Q: The target is a clan AA aspartic protease from an unclassified Chamaesiphon.

Target sequence: MTMFGRVNRSREAILKLVILGDENLKVAVDAVIDTGFNGDLILPLETISELGLKIQGYQKAILGDGTISQFQVYAATVIWDGARKLVEVNAATSGALIGMGLLEGYKLEVDSIPDGVVTIGVLEL

Starting nanobody, numbered sequentially: QVQLVESGGGLVQVGGSLRLSCVVSGSVLDIQLIGWYRQAPGKRREMVADIYGDGGPDYAGSVKGRFTISRDNAKKTSYLQMNNVKPEDTGVYYCRLFGFDDYWGQGTQVTVSS

This is the structural model for those sequences.
Amino acid sequence: MTMFGRVNRSREAILKLVILGDENLKVAVDAVIDTGFNGDLILPLETISELGLKIQGYQKAILGDGTISQFQVYAATVIWDGARKLVEVNAATSGALIGMGLLEGYKLEVDSIPDGVVTIGVLEL
Amino acid sequence: QVQLVESGGGLVQVGGSLRLSCVVSGSVLDIQLIGWYRQAPGKRREMVADIYGDGGPDYAGSVKGRFTISRDNAKKTSYLQMNNVKPEDTGVYYCRLFGFDDYWGQGTQVTVSS
Repeated sequence: MTMFGRVNRSREAILKLVILGDENLKVAVDAVIDTGFNGDLILPLETISELGLKIQGYQKAILGDGTISQFQVYAATVIWDGARKLVEVNAATSGALIGMGLLEGYKLEVDSIPDGVVTIGVLEL
Repeated sequence: QVQLVESGGGLVQVGGSLRLSCVVSGSVLDIQLIGWYRQAPGKRREMVADIYGDGGPDYAGSVKGRFTISRDNAKKTSYLQMNNVKPEDTGVYYCRLFGFDDYWGQGTQVTVSS
């Protein structure tokens, strides 16, 4: 199956991602594809709260000022390539981001113009 | 424009069977999730069944074991097979395509009679 997205007017490659929450709740978000992020998914705290996502653990990160901080890690089920997939979620103040963890095994193609097509398909070996 | 059209509703006797269809038309490149919902008079719309792109289903507890959801990706169609229907199954049945723009069909009436 092939997933499709679009380049927005802010030059971001966007995929609409459906995330499953408690009690059959489903929320769609515009997620920016960020190949500089090596995790699975970043969500805003308010989205995490709305979905009722559970804390899975903690991670350490080095901040921009060189200090080490701990961040809560959540779990969520998303719809990825037509299937339910359990992924790791990091919270941030930014919008939603899709990282290289989710893209593993997929080919990303971006027509880098406003309204350009974003295509994510299984990588052929 | 995306459109969802339900069909197959009607009158069915208690314990009987009915098959509903939902056809998705318009500019939809991928269909990751189709849901079926129902609304009885004076009640809130409730989830009945979901079917994912890989063909996996989820069911509301009240219909599990009696209803079967399926999809035909080539026809962009979902089916809801309703078996052993009960009076509580009476209502308007809607299909929903999940995304930023929630797409709903117009609904098809199912009436279960004794």

A: Every structure and binding outcome here is a prediction, untested by experiment.

Q: Would swapping the starting nanobody for the D30G+G56D variant improve our hit?

A: Yes, a large predicted improvement, and it becomes the baseline. In the binder's CDR1, G30 only grazes target F4, where aspartate rested. In CDR2, D56 forms a salt bridge with target R84, and binder Q32 gains a hydrogen bond to the target's D81 backbone. Either substitution could be responsible.

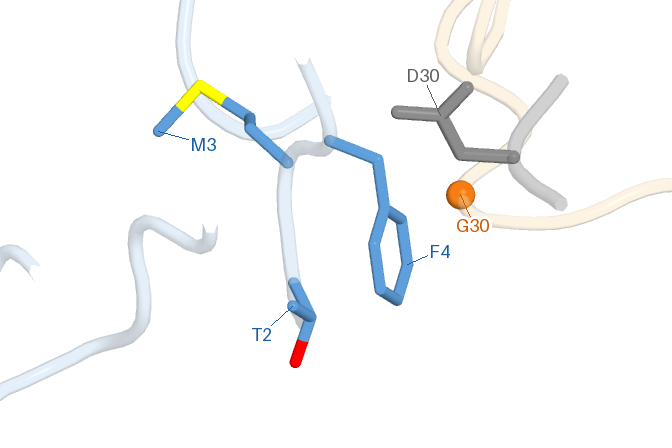
D30G beside target T2, M3 and F4, with the old side chain gray, the new orange and target residues blue. The close-ups each come from a single predicted structure, whose polar contacts are dashed; the discussion ignores those that don't recur across predictions.

Q: Would Y52R+D58E strengthen the binder's grip?

A: No, the predicted grip weakens. Binder E58 keeps aspartate's salt bridges to target K26 and R84. Arginine at 52, however, loses tyrosine's hydrogen bond to K26 and brings positive charge near R84, probably an unfavorable pairing.

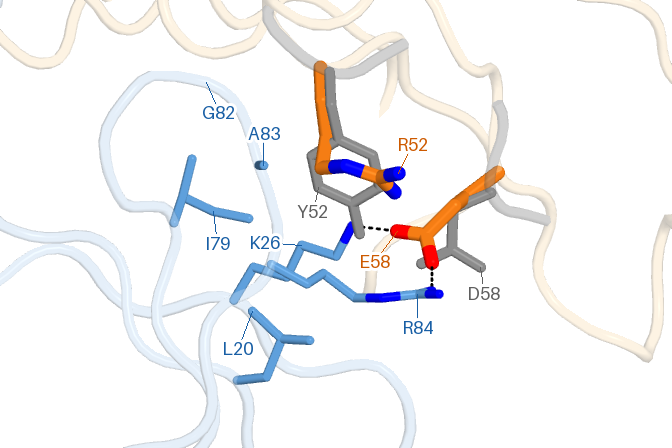
Y52R+D58E near target K26, I79 and R84.

Q: Will the target be bound less tightly after G30L+F98Y?

A: Yes, far less tightly in the model. Binder L30 lies against target M1 through M3, while Y98 in CDR3 trades target K16 and L17 for K26. The binder shifts and its Q32 loses the bond to target D81, suggesting that added bulk at either position disturbs the fit.

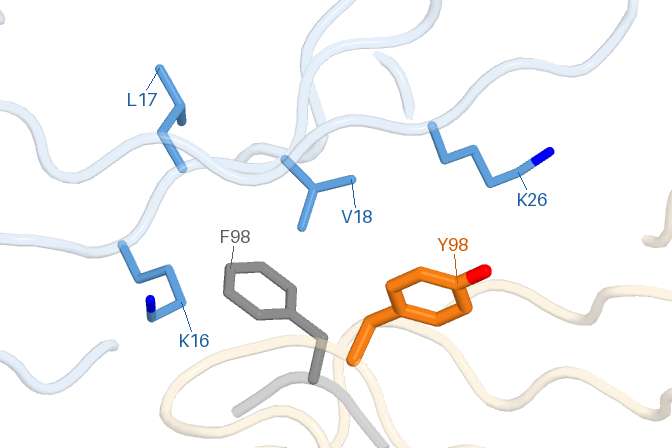
F98Y with target K16, L17, V18 and K26.

Q: Would adopting G99A+F100D improve our hit?

A: Yes, a predicted improvement, giving a new baseline. Binder A99 has no steady contact, and D100 keeps target F4 but gives up phenylalanine's contacts with G5 and R6. Binder F98 now reaches target I79, so CDR3 may sit better despite these losses.

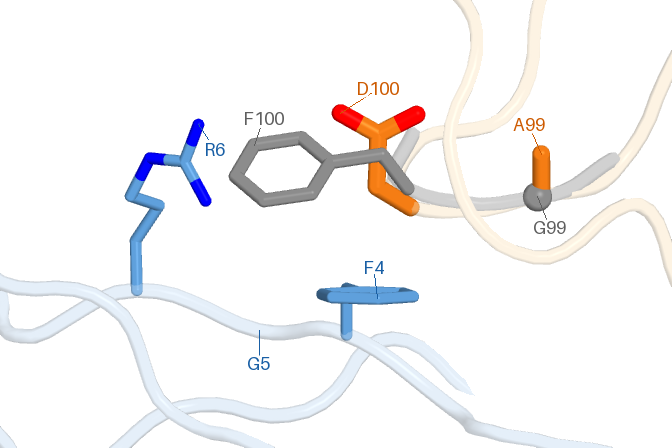
G99A+F100D beside target F4, G5 and R6.

Q: Would D101F strengthen the grip?

A: No, it is predicted to weaken it. Nonpolar contact replaces a salt bridge to target K16. Binder F98 also loses target I79, and binder Q32 stops resting against target M3 and G82, so the ring may unsettle the surrounding loops.

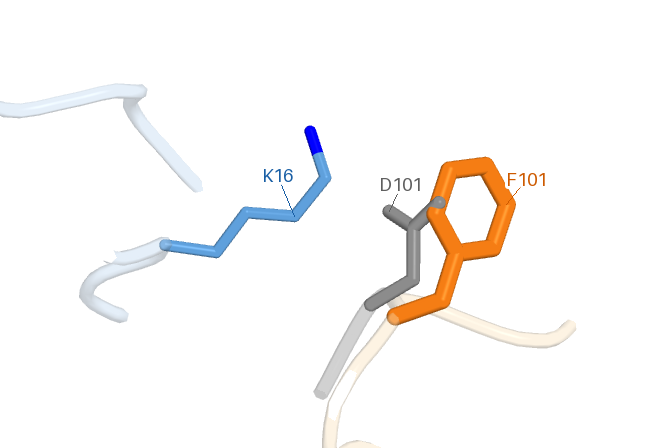
D101F beside target K16.

Q: Will the target be bound less tightly after L29Y+D56N?

A: No, about equally tightly by prediction, so the baseline stays. Binder Y29 rests on target F4 as leucine did. Neutral N56 loses the salt bridge to target R84, but binder D58 forms one, perhaps compensating.

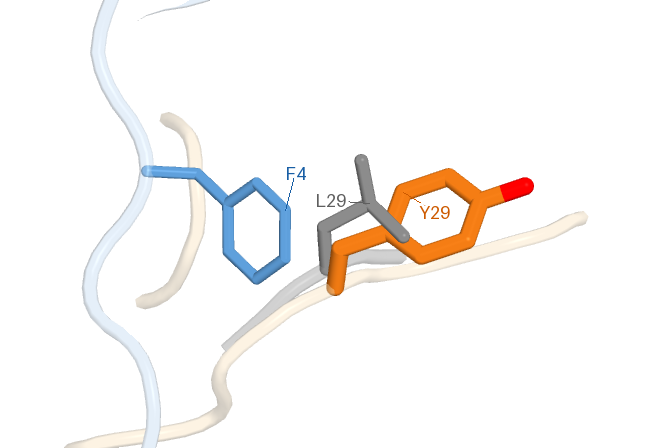
L29Y beside target F4.

Q: Would switching to G30D+D100F improve our hit?

A: No, a large predicted setback. These restored starting residues touch more of the target: D30 meets its T2 and F4, and F100 its F4 through R6. Yet binder Q32 loses its bond to target D81. Pressing on the target's N-terminus may cost better contacts nearby.

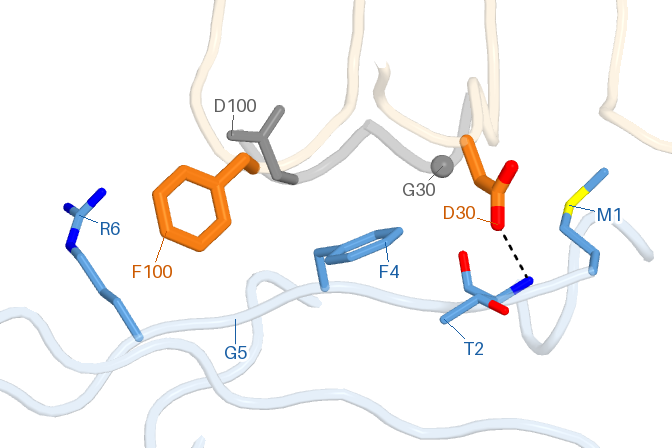
G30D+D100F along target T2, F4, G5 and R6.

Q: Would I31S+Y52D strengthen the grip?

A: No, the modelled grip is much weaker. Binder position 31 only brushes target M1 either way. D52 makes a salt bridge with target R84 but loses tyrosine's contact with I79 and hydrogen bond to K26. Complementary charge seems a poor replacement for the ring, though I31S may contribute.

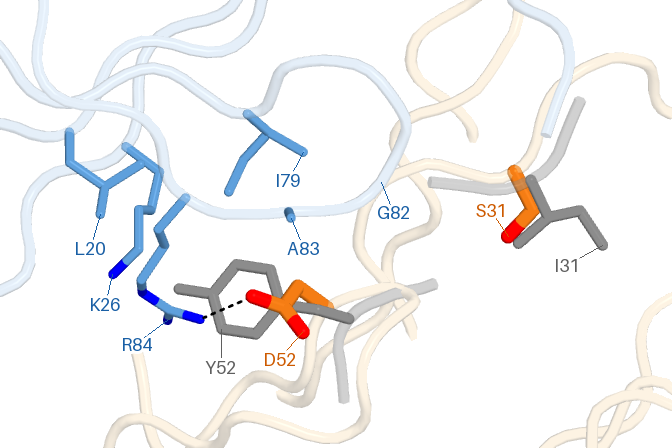
I31S+Y52D with target K26, I79 and R84.

Q: Will the target be bound less tightly after Q32W+Y52E?

A: Yes, far less tightly, the prediction says. Binder W32 reaches target I79 but loses glutamine's hydrogen bonds to the D81 and G82 backbone. E52 bridges target K26 and R84, yet binder G53 and D54 lose their backbone bonds to G82. The new contacts apparently cannot replace that network.

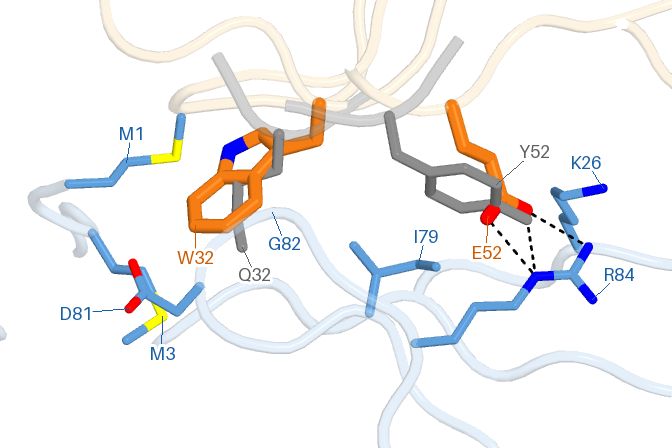
Q32W+Y52E near target K26, I79, D81, G82 and R84.

Q: Would taking the P57L variant improve our hit?

A: Yes, a predicted improvement, and it is carried forward. Leucine only skims target R84, where proline had no steady contact. The gains are in the binder's framework: Y37 meets target K26, R44 meets target L25, and M47 bonds backbone to backbone with target N24. Removing the rigid proline may let the binder settle closer.

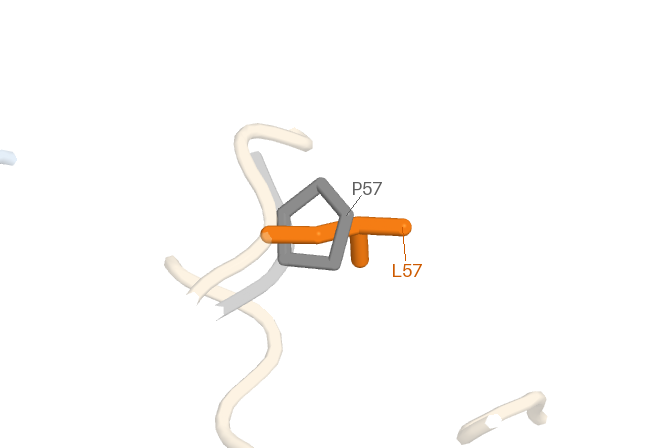
P57L, with no target residue close enough to be drawn.

Q: Would L57F+D58E strengthen the grip?

A: No, predicted binding stays roughly where it was, and so does the baseline. Binder F57 also just skims target R84, and E58 keeps the salt bridges to target K26 and R84. Either acid appears to suit these positive charges.

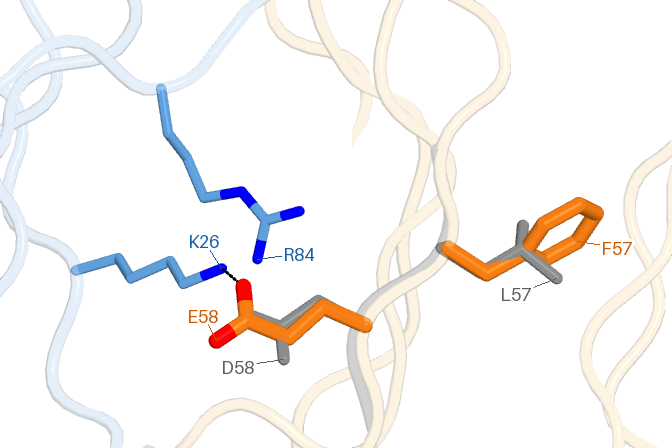
L57F+D58E near target K26 and R84.

Q: Will the target be bound less tightly after R96G?

A: Yes, less tightly in the model. This CDR3 arginine lies against target V18 and hydrogen-bonds to the K26 backbone. Glycine does neither, suggesting that both the long side chain and its polar tip are useful.

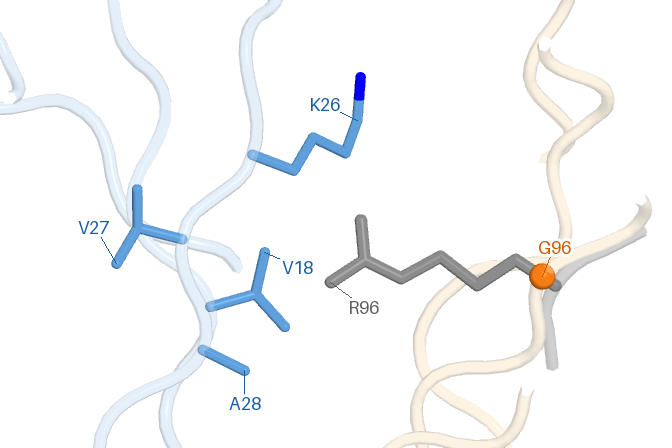
R96G with target V18, K26, V27 and A28.

Q: Would moving to Q32I+D102N improve our hit?

A: No, a large predicted setback. Binder I32 touches target V18 and I79, but its side chain cannot hydrogen-bond to the D81 and G82 backbone. N102 loses target A28 and scarcely reaches K16. The binder shifts and sheds framework contacts, possibly for want of glutamine's anchoring.

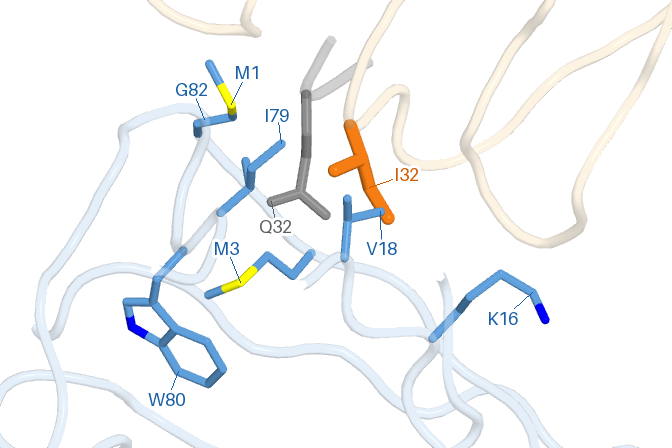
Q32I near target V18, I79 and G82.

Q: Would D58Q+D102Y strengthen the grip?

A: No, it weakens the computed grip. Binder Y102 adds hydrogen bonds to the backbone of target L17 and V29. Q58 trades salt bridges with target K26 and R84 for hydrogen bonds to N24 and R84. Removing two acids beside positive residues may outweigh the gains.

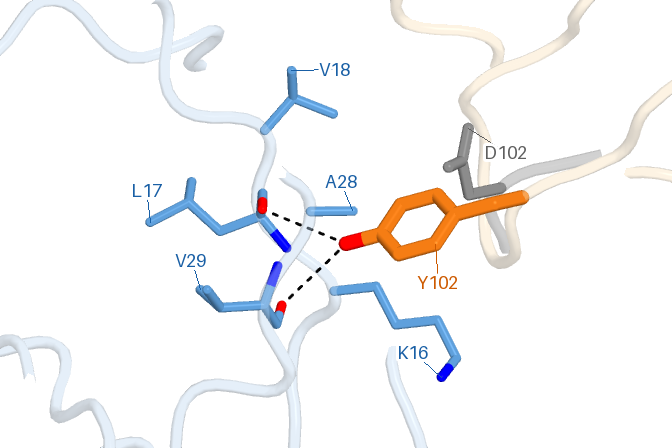
D102Y with target K16, L17, A28 and V29.

Q: Will the target be bound less tightly after D101G?

A: No, predicted binding is about equal, and the baseline stands. The salt bridge to target K16 disappears at little cost, so the earlier D101F setback more likely reflects bulk than lost charge.

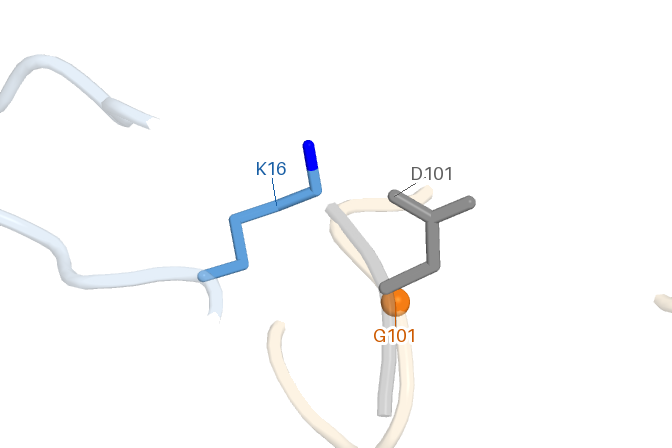
D101G beside target K16.

Q: Would swapping the baseline for D56G improve our hit?

A: No, it is predicted to be a lateral change, so D56 stays. Its salt bridge to target R84 seems dispensable, perhaps because binder D58 also pairs there. This hints that D30G drove the first gain, although the background now differs.

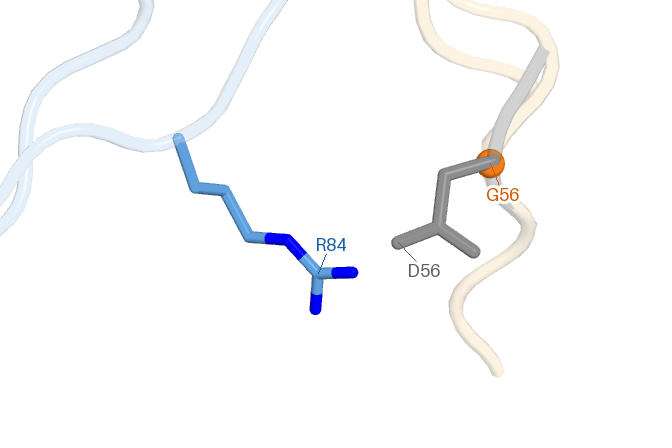
D56G beside target R84.

Q: Would F98P strengthen the grip?

A: No, the predicted grip weakens greatly. Phenylalanine spans target K16, L17, V18 and I79, while proline keeps only V18. Binder Q32 also loses its bonds to target D81 and G82. Proline probably both uncovers this largely hydrophobic patch and reshapes CDR3.

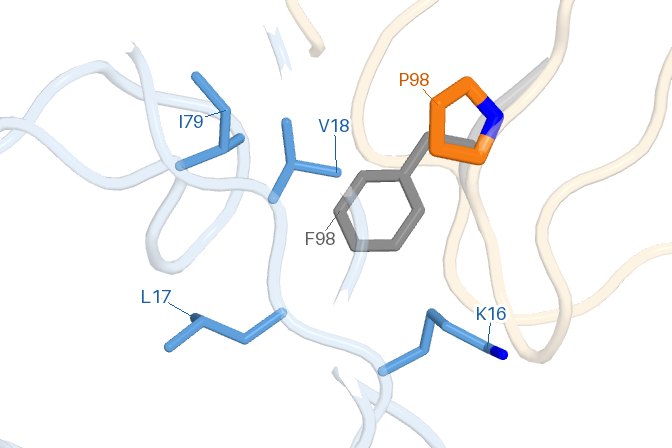
F98P with target K16, L17, V18 and I79.

Q: Will the target be bound less tightly after I31M+Q32V?

A: Yes, far less tightly by prediction. Binder M31 only grazes target M1, like isoleucine. V32 touches target I79 but loses the hydrogen bonds to D81 and G82, and framework contacts fall away too. Losing glutamine is the likelier cause.

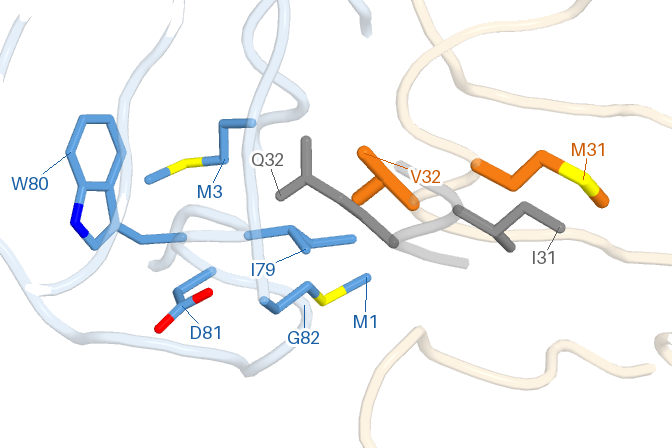
I31M+Q32V near target M1, I79, D81 and G82.

Q: Which design is best overall?

A: The one carrying D30G+G56D+P57L+G99A+F100D, predicted to bind far better than the start, with a confidently modelled interface.

Its sequence: QVQLVESGGGLVQVGGSLRLSCVVSGSVLGIQLIGWYRQAPGKRREMVADIYGDGDLDYAGSVKGRFTISRDNAKKTSYLQMNNVKPEDTGVYYCRLFADDDYWGQGTQVTVSS

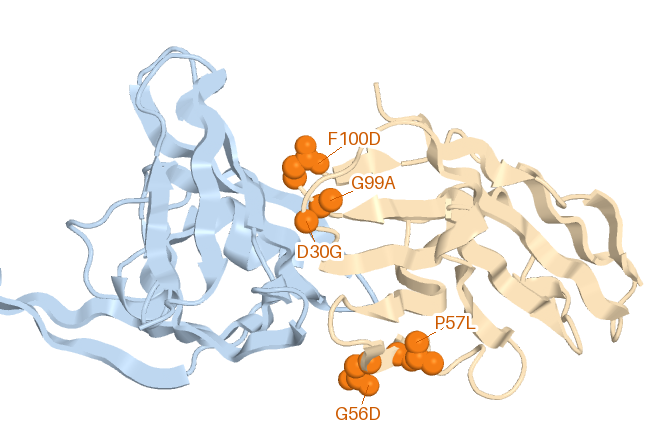
The final complex, target pale blue and binder pale orange, with side chains that differ from the start as orange spheres.

Q: What does this target want from a binder?

A: The predictions favor hydrogen bonds to the backbone of the target's D81 and G82 loop, supplied by glutamine at binder 32 and the backbone of binder 53 and 54. They favor phenylalanine at binder 98 and arginine at 96 over target V18, and tyrosine at binder 52 against target I79 and R84. Target K26 and R84 suit nearby acids, as at binder 50 and 58, while the salt bridges from binder 56 and 101 each look optional. Leucine is preferred to proline at binder 57, with framework Y37, R44 and M47 meeting target N24 through K26.

They disfavor proline at binder 98, glycine at 96 and phenylalanine at 101. Hydrophobic replacements at 32, charged ones at 52 and anything tried in place of glycine at 30 also look best avoided, though each came paired with another substitution.